The target is the bacterial competence protein ComFB.

Target sequence: MEGLKNIMEDDVEYQLKKLLPTMPEICSCEACRLDMATYALNRLKPNYVRTDAGALFHKLNTSSTQAKTEILTAVVTAINKIGSHPHHDENE

Starting nanobody, numbered sequentially along the chain: QVQLQESGGGLVQPGGSLRLSCAASGTLFRINLMGWYRQAPGKERELVASIINNGDANYAESVEGRFTISRDNVKNTLYLQMNSLKPEDTAMYYCRDNILESWGQGTQVTVSS

Folding the sequences together gives this model.
């Protein structure tokens, strides 16, 4: 919906981009990253904001250590789930 | 299933230091996230610090710069180095494996003059 965004999408993407390079055994292709993001987002409480509000809402949603840790928990769980069953390994 | 056992709590004067340990036994995920939580009397349990296997750590603002979380991946032991302790840090401290949702029994930290 135009003018409306779940800002957890940005937080999940940020954590995947930060974490996956430190885990070279885990596939980081676009399809696997989308599967990981989908898994994580469906396990997080969404945080919708109006995009007209600009950067202020982003700072409020990422400042709490508890919130950061919940996002990390969902992302790490997703990496474990998706990393054990990469869909692109079936091209033979 | 994982068992977590904390140690290192005690009584210390303001400005002092303590090092908490949490020994993890059992099966752990290779990619894991662990944390230290605390609960002061009459308050809700709160996150103090968390760490992923690769060493990336997050801290509550109230402890940043004073506490350091670390992990020995060989011994499967989680640490919390607590420096410049304040009376406000008095609480029961708990170790948690956030991925397995497992808690330790807790260790008491008391900061008192």
């Amino acid at each position: 919906m135009e003018g409306l965004k779940n800002i957890m999408e940005d937080d999940v993407e940020y954590q995947l981009k930060k974490l996956l390079p430190t885990m070279p055994e885990i596939c980081s292709c676009e399809a696997c990253r989308l599967d990981m993001a989908t898994y994580a987002l469906n396990r997080l409480k969404p945080n919708y904001v109006r995009t007209d509000a600009g950067a202020l809402f982003h700072k409020l949603n990422t400042s709490s250590t508890q919130a950061k840790t919940e996002i990390l928990t969902a992302v790490v769980t997703a990496i474990n789930k998706i990393g054990s069953h990469p869909h692109h390994d079936e091209n033979e | 299933q994982v068992q977590l056992q904390e140690s290192g709590g005690g009584l210390v004067q303001p400005g002092g230091s303590l090092r908490l340990s949490c020994a993890a036994s059992g099966t752990l995920f290779r990619i894991n996230l662990m944390g230290w939580y605390r609960q002061a009397p009459g308050k809700e349990r709160e996150l103090v610090a968390s760490i992923i296997n690769n060493g990336d750590a997050n801290y509550a603002e109230s402890v940043e710069g004073r506490f350091t979380i670390s992990r020995d991946n060989v011994k499967n032991t989680l640490y919390l180095q607590m420096n410049s302790l304040k009376p406000e840090d008095t609480a029961m401290y708990y170790c948690r494996d956030n991925i397995l949702e497992s808690w330790g029994q807790g260790t008491q930290v008391t900061v008192s003059s």

Nothing here has been tested in a lab: the structures and all effects on binding are computational predictions.

## Design 1

With p.Arg30Gln in the nanobody's CDR1 loop, the design ranks about the same as the start. Neither side chain keeps a steady contact with the target, so the lost positive charge probably has little to do in this pose. The start remains the running best.

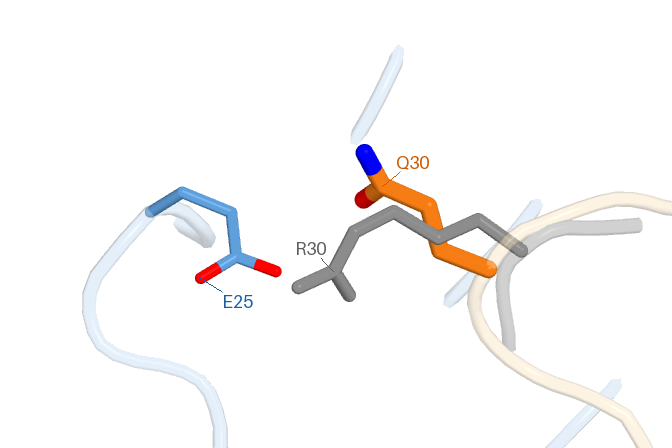
p.Arg30Gln with the target's Glu25, showing the old side chain in gray, the new one in orange and target residues in blue. Each close-up shows one of several predicted models, with close polar atoms joined by dashes; a bond that most other predictions lack is treated as absent in the text.

## Design 2

The CDR2 substitution p.Asn58Asp leaves the ranking essentially unchanged. Asn58 only grazes the target's Thr65, Lys68 and Leu72, whereas the negatively charged aspartate forms a salt bridge with Lys68. The binder's Leu33 also reaches the target's Thr73. These contacts look favorable but bring no clear predicted gain, and Asn58 stays.

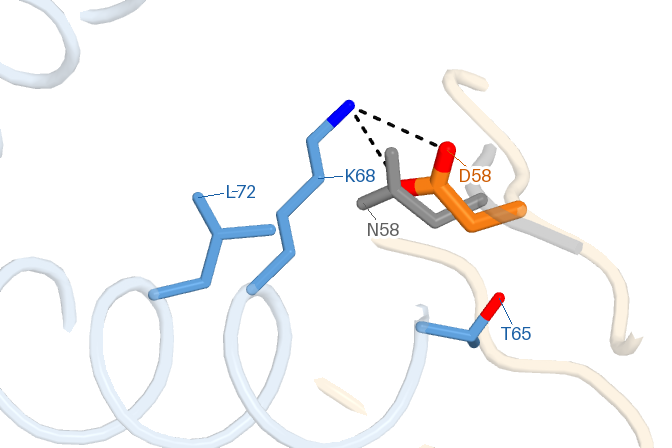
p.Asn58Asp with the target's Thr65, Lys68 and Leu72.

## Design 3

In CDR1, p.Leu33Gln ranks level with the running best and is not kept. Leucine rests against the target's Leu72, a hydrophobic contact that polar glutamine gives up. The pose shifts: the binder's Leu28 meets the target's Ile26 and Asn80, and its Ile31 reaches Ile79. Meanwhile, Ile31 loses its backbone hydrogen bond to Asn80, and framework Leu47 leaves the target's Thr65 and Thr69. Gains and losses may roughly cancel.

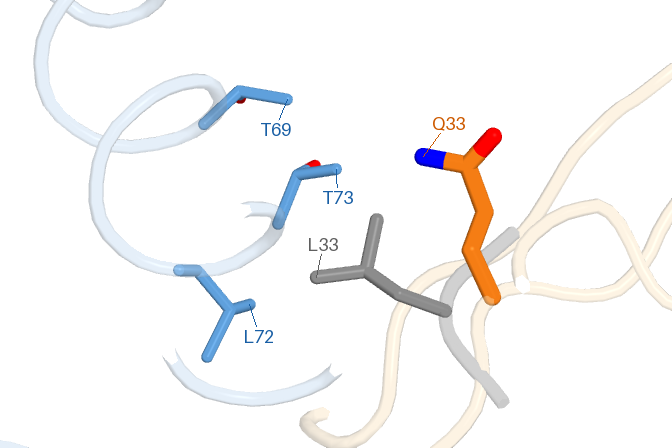
p.Leu33Gln with the target's Thr69, Leu72 and Thr73.

## Design 4

Combining p.Asn32Tyr/p.Ile52Arg/p.Tyr59Phe/p.Ile99Val gives a design that ranks far worse, with no reliable predicted pose. In the running best, Ile52 lies against the target's Leu19 and Leu72, and Ile99 against its Thr73 and Val76. A charged arginine between leucines is a plausible problem, but the four substitutions cannot be separated, and all are dropped.

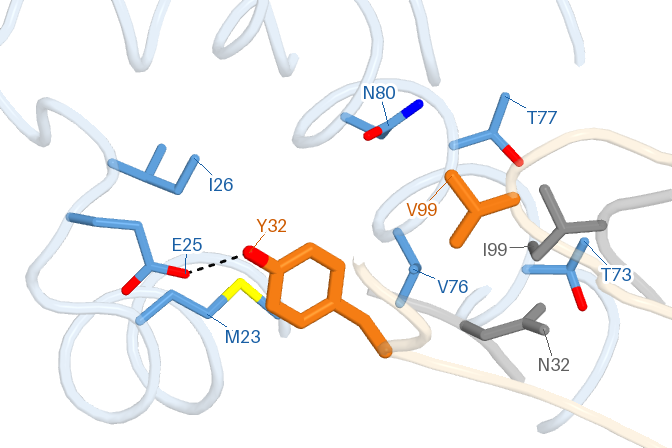
p.Ile99Val and p.Asn32Tyr with target residues including Met23, Thr73, Val76 and Asn80.

## Design 5

On its own, p.Asn98Gly in CDR3 ranks far worse. Asn98 only brushes the target's Thr69 and Thr73, yet the glycine variant cannot be placed with confidence. Such light contacts hardly explain the drop. Glycine may make the short loop too flexible, or leave a gap against the target's helix.

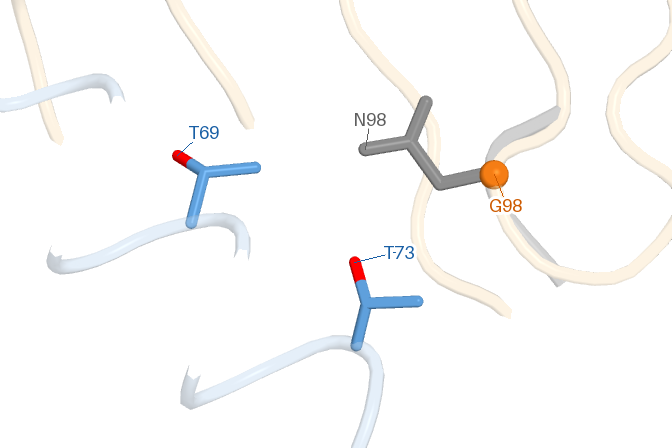
p.Asn98Gly, overlaid on the earlier pose, with the target's Thr69 and Thr73.

## Design 6

The set p.Arg30Asn/p.Ser50His/p.Ile52Arg/p.Asp56Tyr ranks far worse than the running best, and its position on the target is uncertain. Ser50, which hydrogen-bonds to the target's Thr69, becomes a bulky ring, and hydrophobic Ile52 again becomes charged. Either could disrupt CDR2, though neither is tested alone.

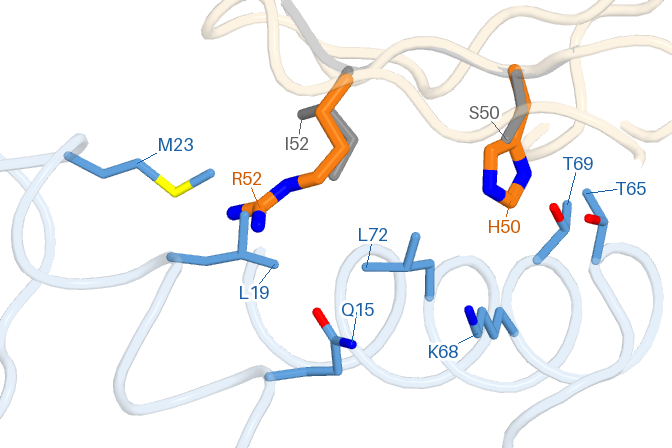
p.Ile52Arg and p.Ser50His, overlaid on the earlier pose, with target residues including Leu19, Thr69 and Leu72.

## Design 7

Shortening a CDR1 side chain with p.Ile31Val makes no real difference to the ranking. Ile31 sits against the target's Met23 and Ile26. Valine keeps Met23, trades Ile26 for Val76 and preserves the backbone hydrogen bond to the target's Asn80. Either branched hydrophobic residue seems to suit this patch, and Ile31 stays for now.

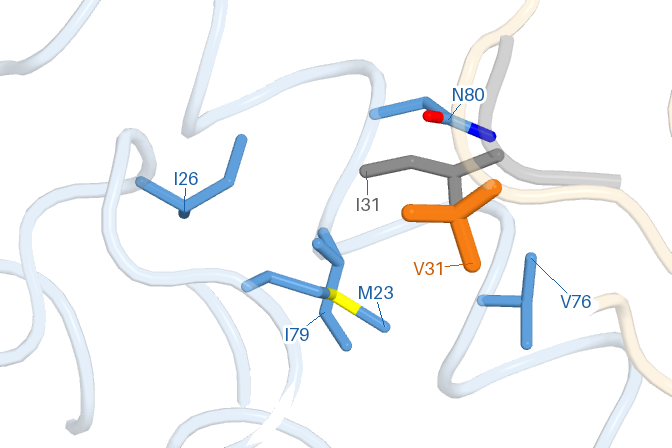
p.Ile31Val with the target's Met23, Ile26, Val76, Ile79 and Asn80.

## Design 8

The design carrying p.Ser50Glu ranks far worse. Serine's small hydroxyl group hydrogen-bonds to the target's Thr69, while the glutamate variant finds no convincing pose. A longer, charged side chain probably fits poorly this close to the target's helix.

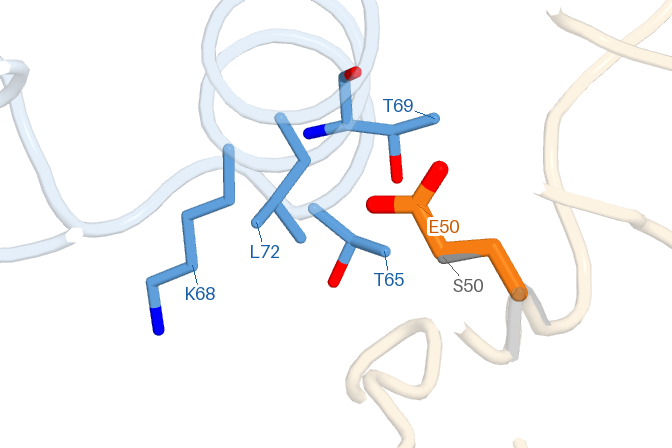
p.Ser50Glu, overlaid on the earlier pose, with the target's Thr65, Lys68, Thr69 and Leu72.

## Design 9

Back in CDR1, p.Ile31Thr ranks worse, and the predicted pose becomes unreliable. Threonine has nearly the shape of the tolerated valine, with a hydroxyl replacing a methyl group. The comparison suggests that the patch around the target's Met23 objects to polarity more than to a smaller size.

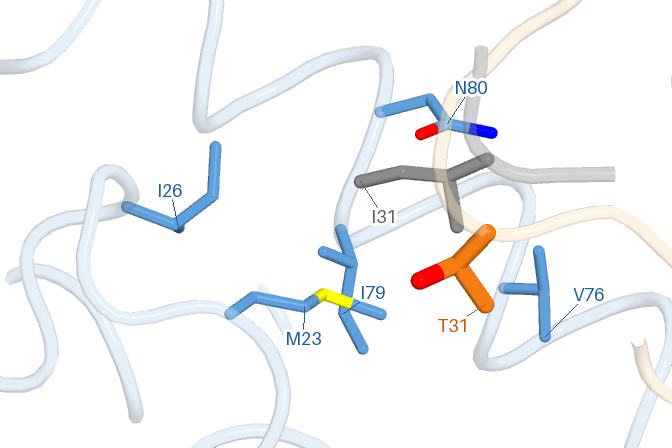
p.Ile31Thr with the target's Met23, Ile26, Val76, Ile79 and Asn80.

## Design 10

Together, p.Leu33Gln/p.Ser50Leu/p.Asn54Ser/p.Tyr59Leu rank far worse and yield no trustworthy complex. Gln33 was tolerated alone, which points toward the other substitutions or their combination. Leucine at 50 adds bulk and cannot keep serine's hydrogen bond to the target's Thr69, while serine at 54 may be too short to reach the target's Thr22 as asparagine does. The start is still the running best.

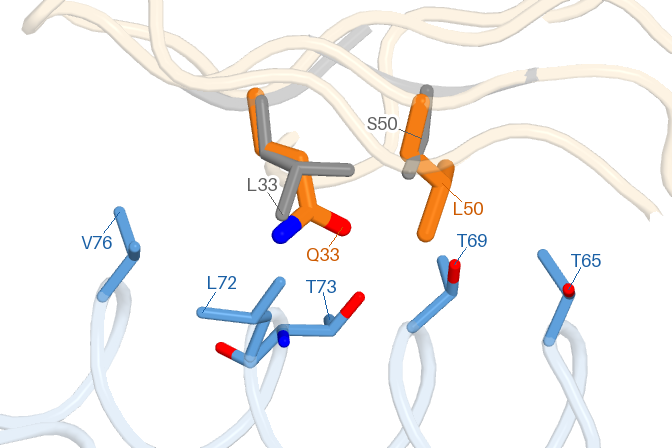
p.Leu33Gln and p.Ser50Leu, overlaid on the earlier pose, with target residues including Thr65, Thr69 and Leu72.

## Design 11

With p.Phe29Ser in CDR1, the design ranks better and becomes the running best. Phenylalanine leans on the target's Asn80, which serine scarcely reaches, so added contact at this position is not the explanation. Removing a large hydrophobic ring from beside a polar residue may let the loop settle. In this design, the binder's Ile31 lies against the target's Met23, Val76 and Ile79, and its Asn98 hydrogen-bonds to Thr73.

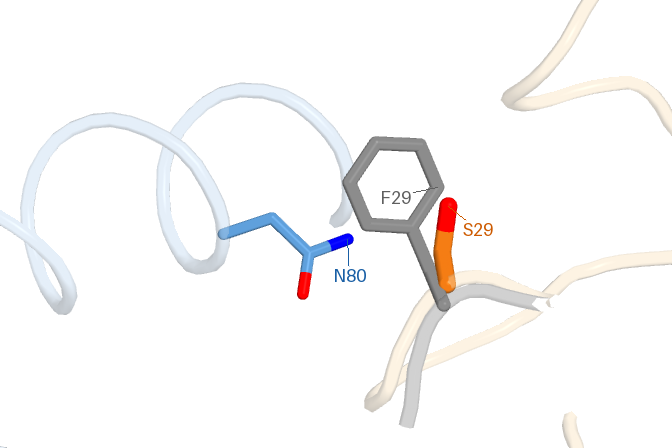
p.Phe29Ser with the target's Asn80.

## Design 12

Retried alongside Ser29, p.Arg30Gln ranks on a par with the running best. Arginine now skims the target's Ile26, Asn80 and Gly83, and glutamine just as lightly skims its Glu25 and Asn80. Neither appears to contribute much, so Arg30 stays.

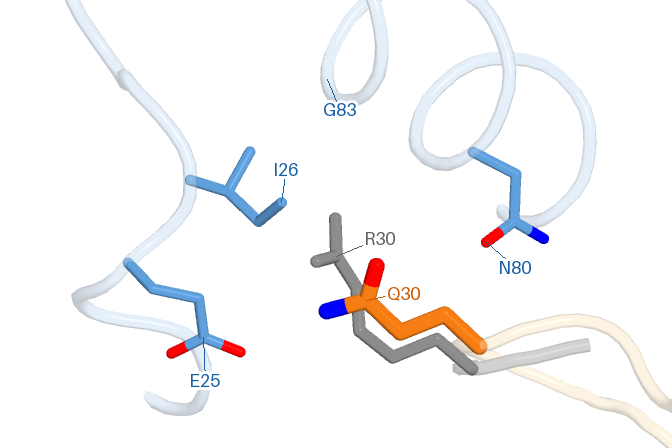
p.Arg30Gln with the target's Glu25, Ile26, Asn80 and Gly83.

## Design 13

The ranking holds steady with p.Tyr59Arg in CDR2. Both residues hydrogen-bond to the target's Thr65 through their backbone, which likely explains why an aromatic ring can give way to a charged chain with so little effect. Tyr59 is retained.

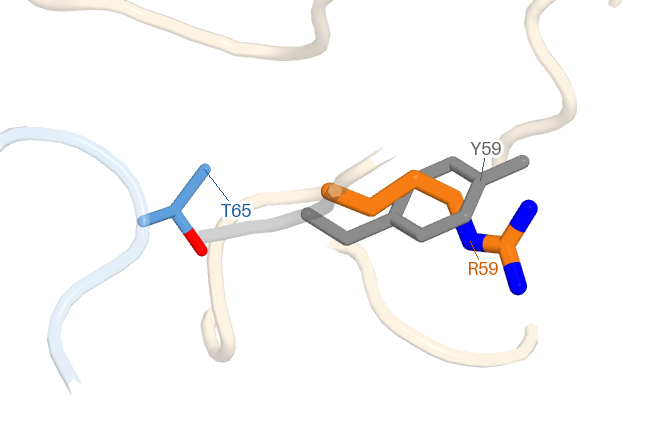
p.Tyr59Arg with the target's Thr65.

## Design 14

Although it only moves a side-chain branch, p.Ile99Leu in CDR3 ranks worse. Isoleucine fits against the target's Thr73 and Val76, but leucine makes only glancing contact with its Thr77 and Asn80. The binder's Leu33 picks up Thr73, apparently without making up the loss. Shape seems to matter here as well as hydrophobicity.

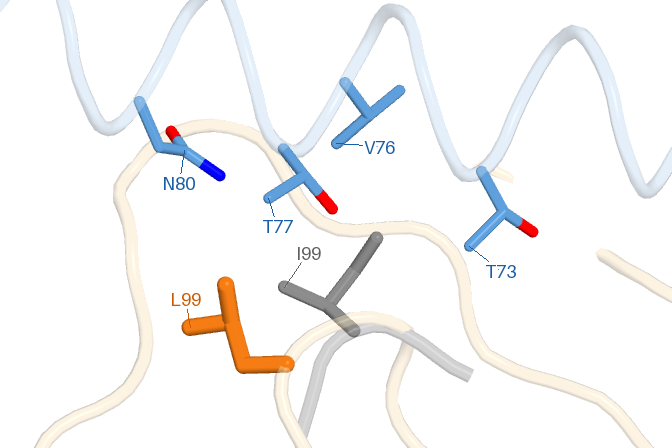
p.Ile99Leu with the target's Thr73, Val76, Thr77 and Asn80.

## Design 15

Next door, p.Asn98Asp ranks worse than the running best. Asparagine's hydrogen bond to the target's Thr73 disappears, and aspartate stays only loosely in touch with Thr69 and Thr73. A negative charge is probably costly beside these uncharged residues.

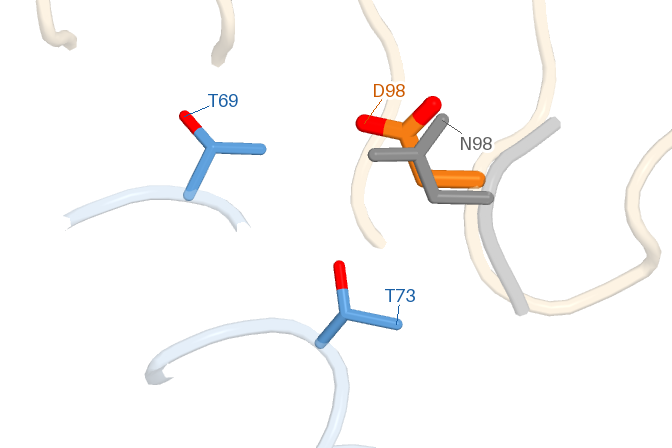
p.Asn98Asp with the target's Thr69 and Thr73.

## Design 16

The combination p.Arg30Ser/p.Ile31Val/p.Leu33Pro/p.Asn58Tyr ranks far worse, leaving the complex poorly defined. Val31 was harmless alone in the starting design. Proline could distort the backbone where Leu33 meets the target's Leu72, and tyrosine could crowd its Thr65 and Lys68, but the cause is not isolated. Design 11 remains the running best.

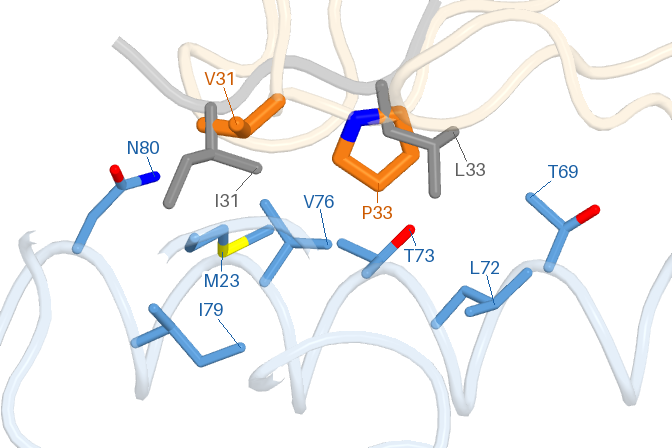
p.Ile31Val and p.Leu33Pro, overlaid on the earlier pose, with target residues including Met23, Leu72 and Val76.

## Design 17

An aromatic ring in CDR3, p.Asn98Phe, ranks better and joins Ser29 in the running best. The hydrogen bond to the target's Thr73 is lost, but the ring lies across both Thr69 and Thr73, and the binder's Leu33 also contacts Thr73. Threonines carry methyl groups as well as hydroxyls, so they can support nonpolar packing. Covering this surface with an uncharged side chain would account for phenylalanine doing better than asparagine, aspartate or glycine.

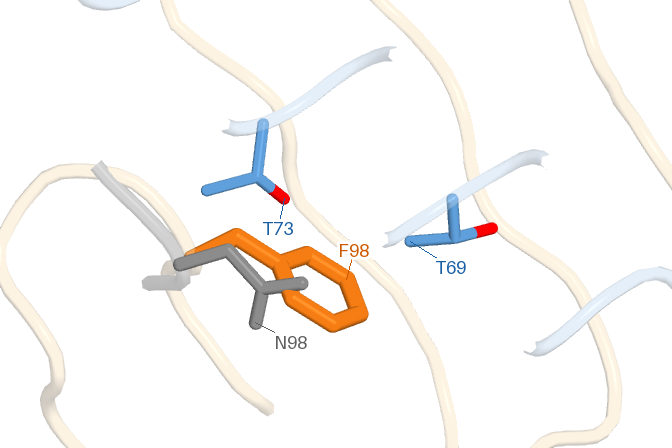
p.Asn98Phe with the target's Thr69 and Thr73.

## Design 18

Added to Ser29 and Phe98, p.Asn58Asp ranks neither better nor worse. Where asparagine makes only faint contacts, aspartate settles against the target's Thr65 and hydrogen-bonds to it. The cost of drawing a charge out of water may offset that bond, and the running best is unchanged.

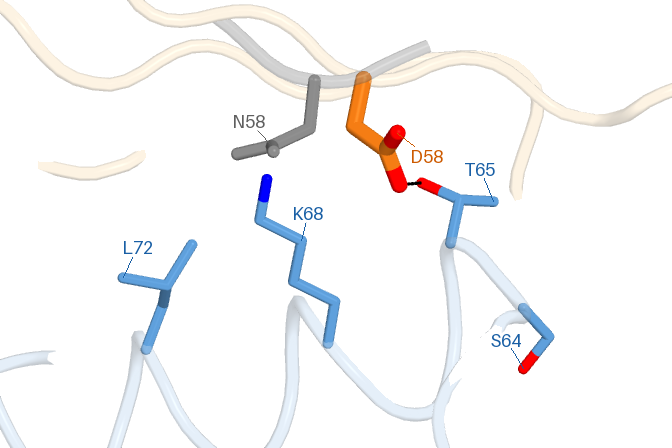
p.Asn58Asp with the target's Ser64, Thr65, Lys68 and Leu72.

## Design 19

The design with p.Arg30Gln/p.Ile31Val/p.Ser50Pro/p.Asn58Asp ranks better, and all four substitutions are carried forward. Gln30 gives up a salt bridge that Arg30 makes with the target's Glu25 in the running best. Val31 loses the target's Ile26 and Ile79 but keeps Met23, Val76 and the backbone bond to Asn80.

In CDR2, compact Pro50 trades serine's hydrogen bond with the target's Thr69 for packing against Thr65. Asp58 now both hydrogen-bonds to Thr65 and forms a salt bridge with Lys68. The other three substitutions were neutral alone in earlier designs, so proline is a tempting explanation. It is never tested by itself, however, and the gain may need the combination.

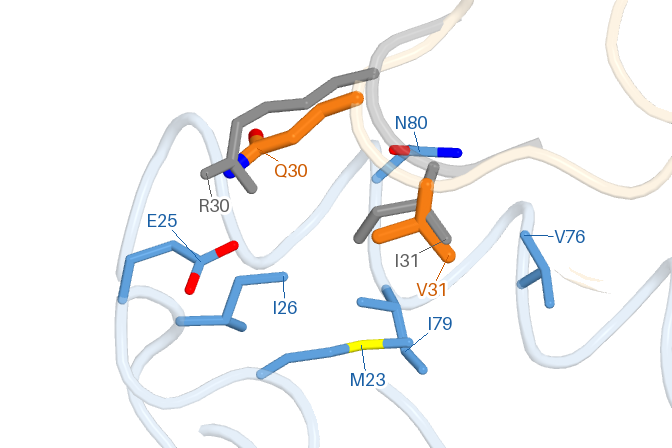
p.Ile31Val and p.Arg30Gln with target residues including Met23, Glu25, Val76 and Asn80.

## What the predictions favor

Design 19 is the best overall. It carries p.Phe29Ser/p.Arg30Gln/p.Ile31Val/p.Ser50Pro/p.Asn58Asp/p.Asn98Phe and ranks far better than the start, with moderate confidence in its predicted interface.

Final sequence: QVQLQESGGGLVQPGGSLRLSCAASGTLSQVNLMGWYRQAPGKERELVAPIINNGDADYAESVEGRFTISRDNVKNTLYLQMNSLKPEDTAMYYCRDFILESWGQGTQVTVSS

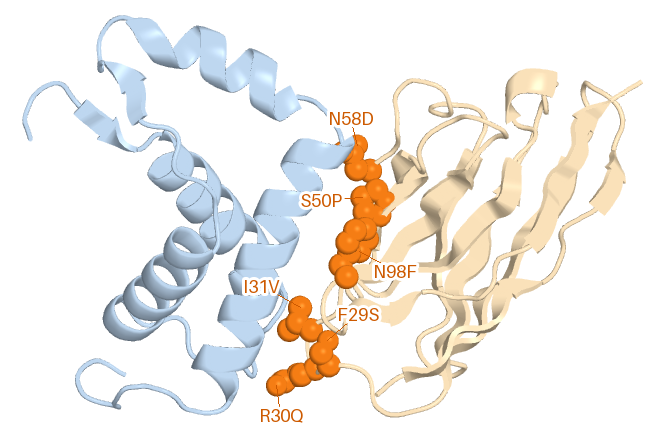
The final complex, with the target in pale blue, the binder in pale orange and side chains that differ from the start as orange spheres.

The predictions favor nonpolar cover along the target's helix from Thr65 to Asn80 and on neighboring Leu19 and Met23. On the binder, that means valine or isoleucine at 31 for the Met23 patch, phenylalanine at 98 over Thr69, and isoleucine at 99 against Thr73 and Val76. Leu33, Leu47 and Ile52 complete this surface, although position 33 tolerates glutamine with a shifted pose.

Polar contacts surround that core. The binder's Asn54 bonds to the target's Thr22, and the backbones of positions 31 and 59 bond to its Asn80 and Thr65. Aspartate at 58 complements the target's Thr65 and Lys68 but gives no gain alone. Position 50 appears to need something compact, such as serine or proline, and serine is preferred to phenylalanine at 29. The side chains at 30 and 59 seem less constrained.

The substitutions to avoid are threonine at 31, glutamate at 50, glycine or aspartate at 98, and leucine at 99. Bulky residues at 50, arginine at 52 and proline at 33 are also suspect, though they appear only in combinations that rank far worse.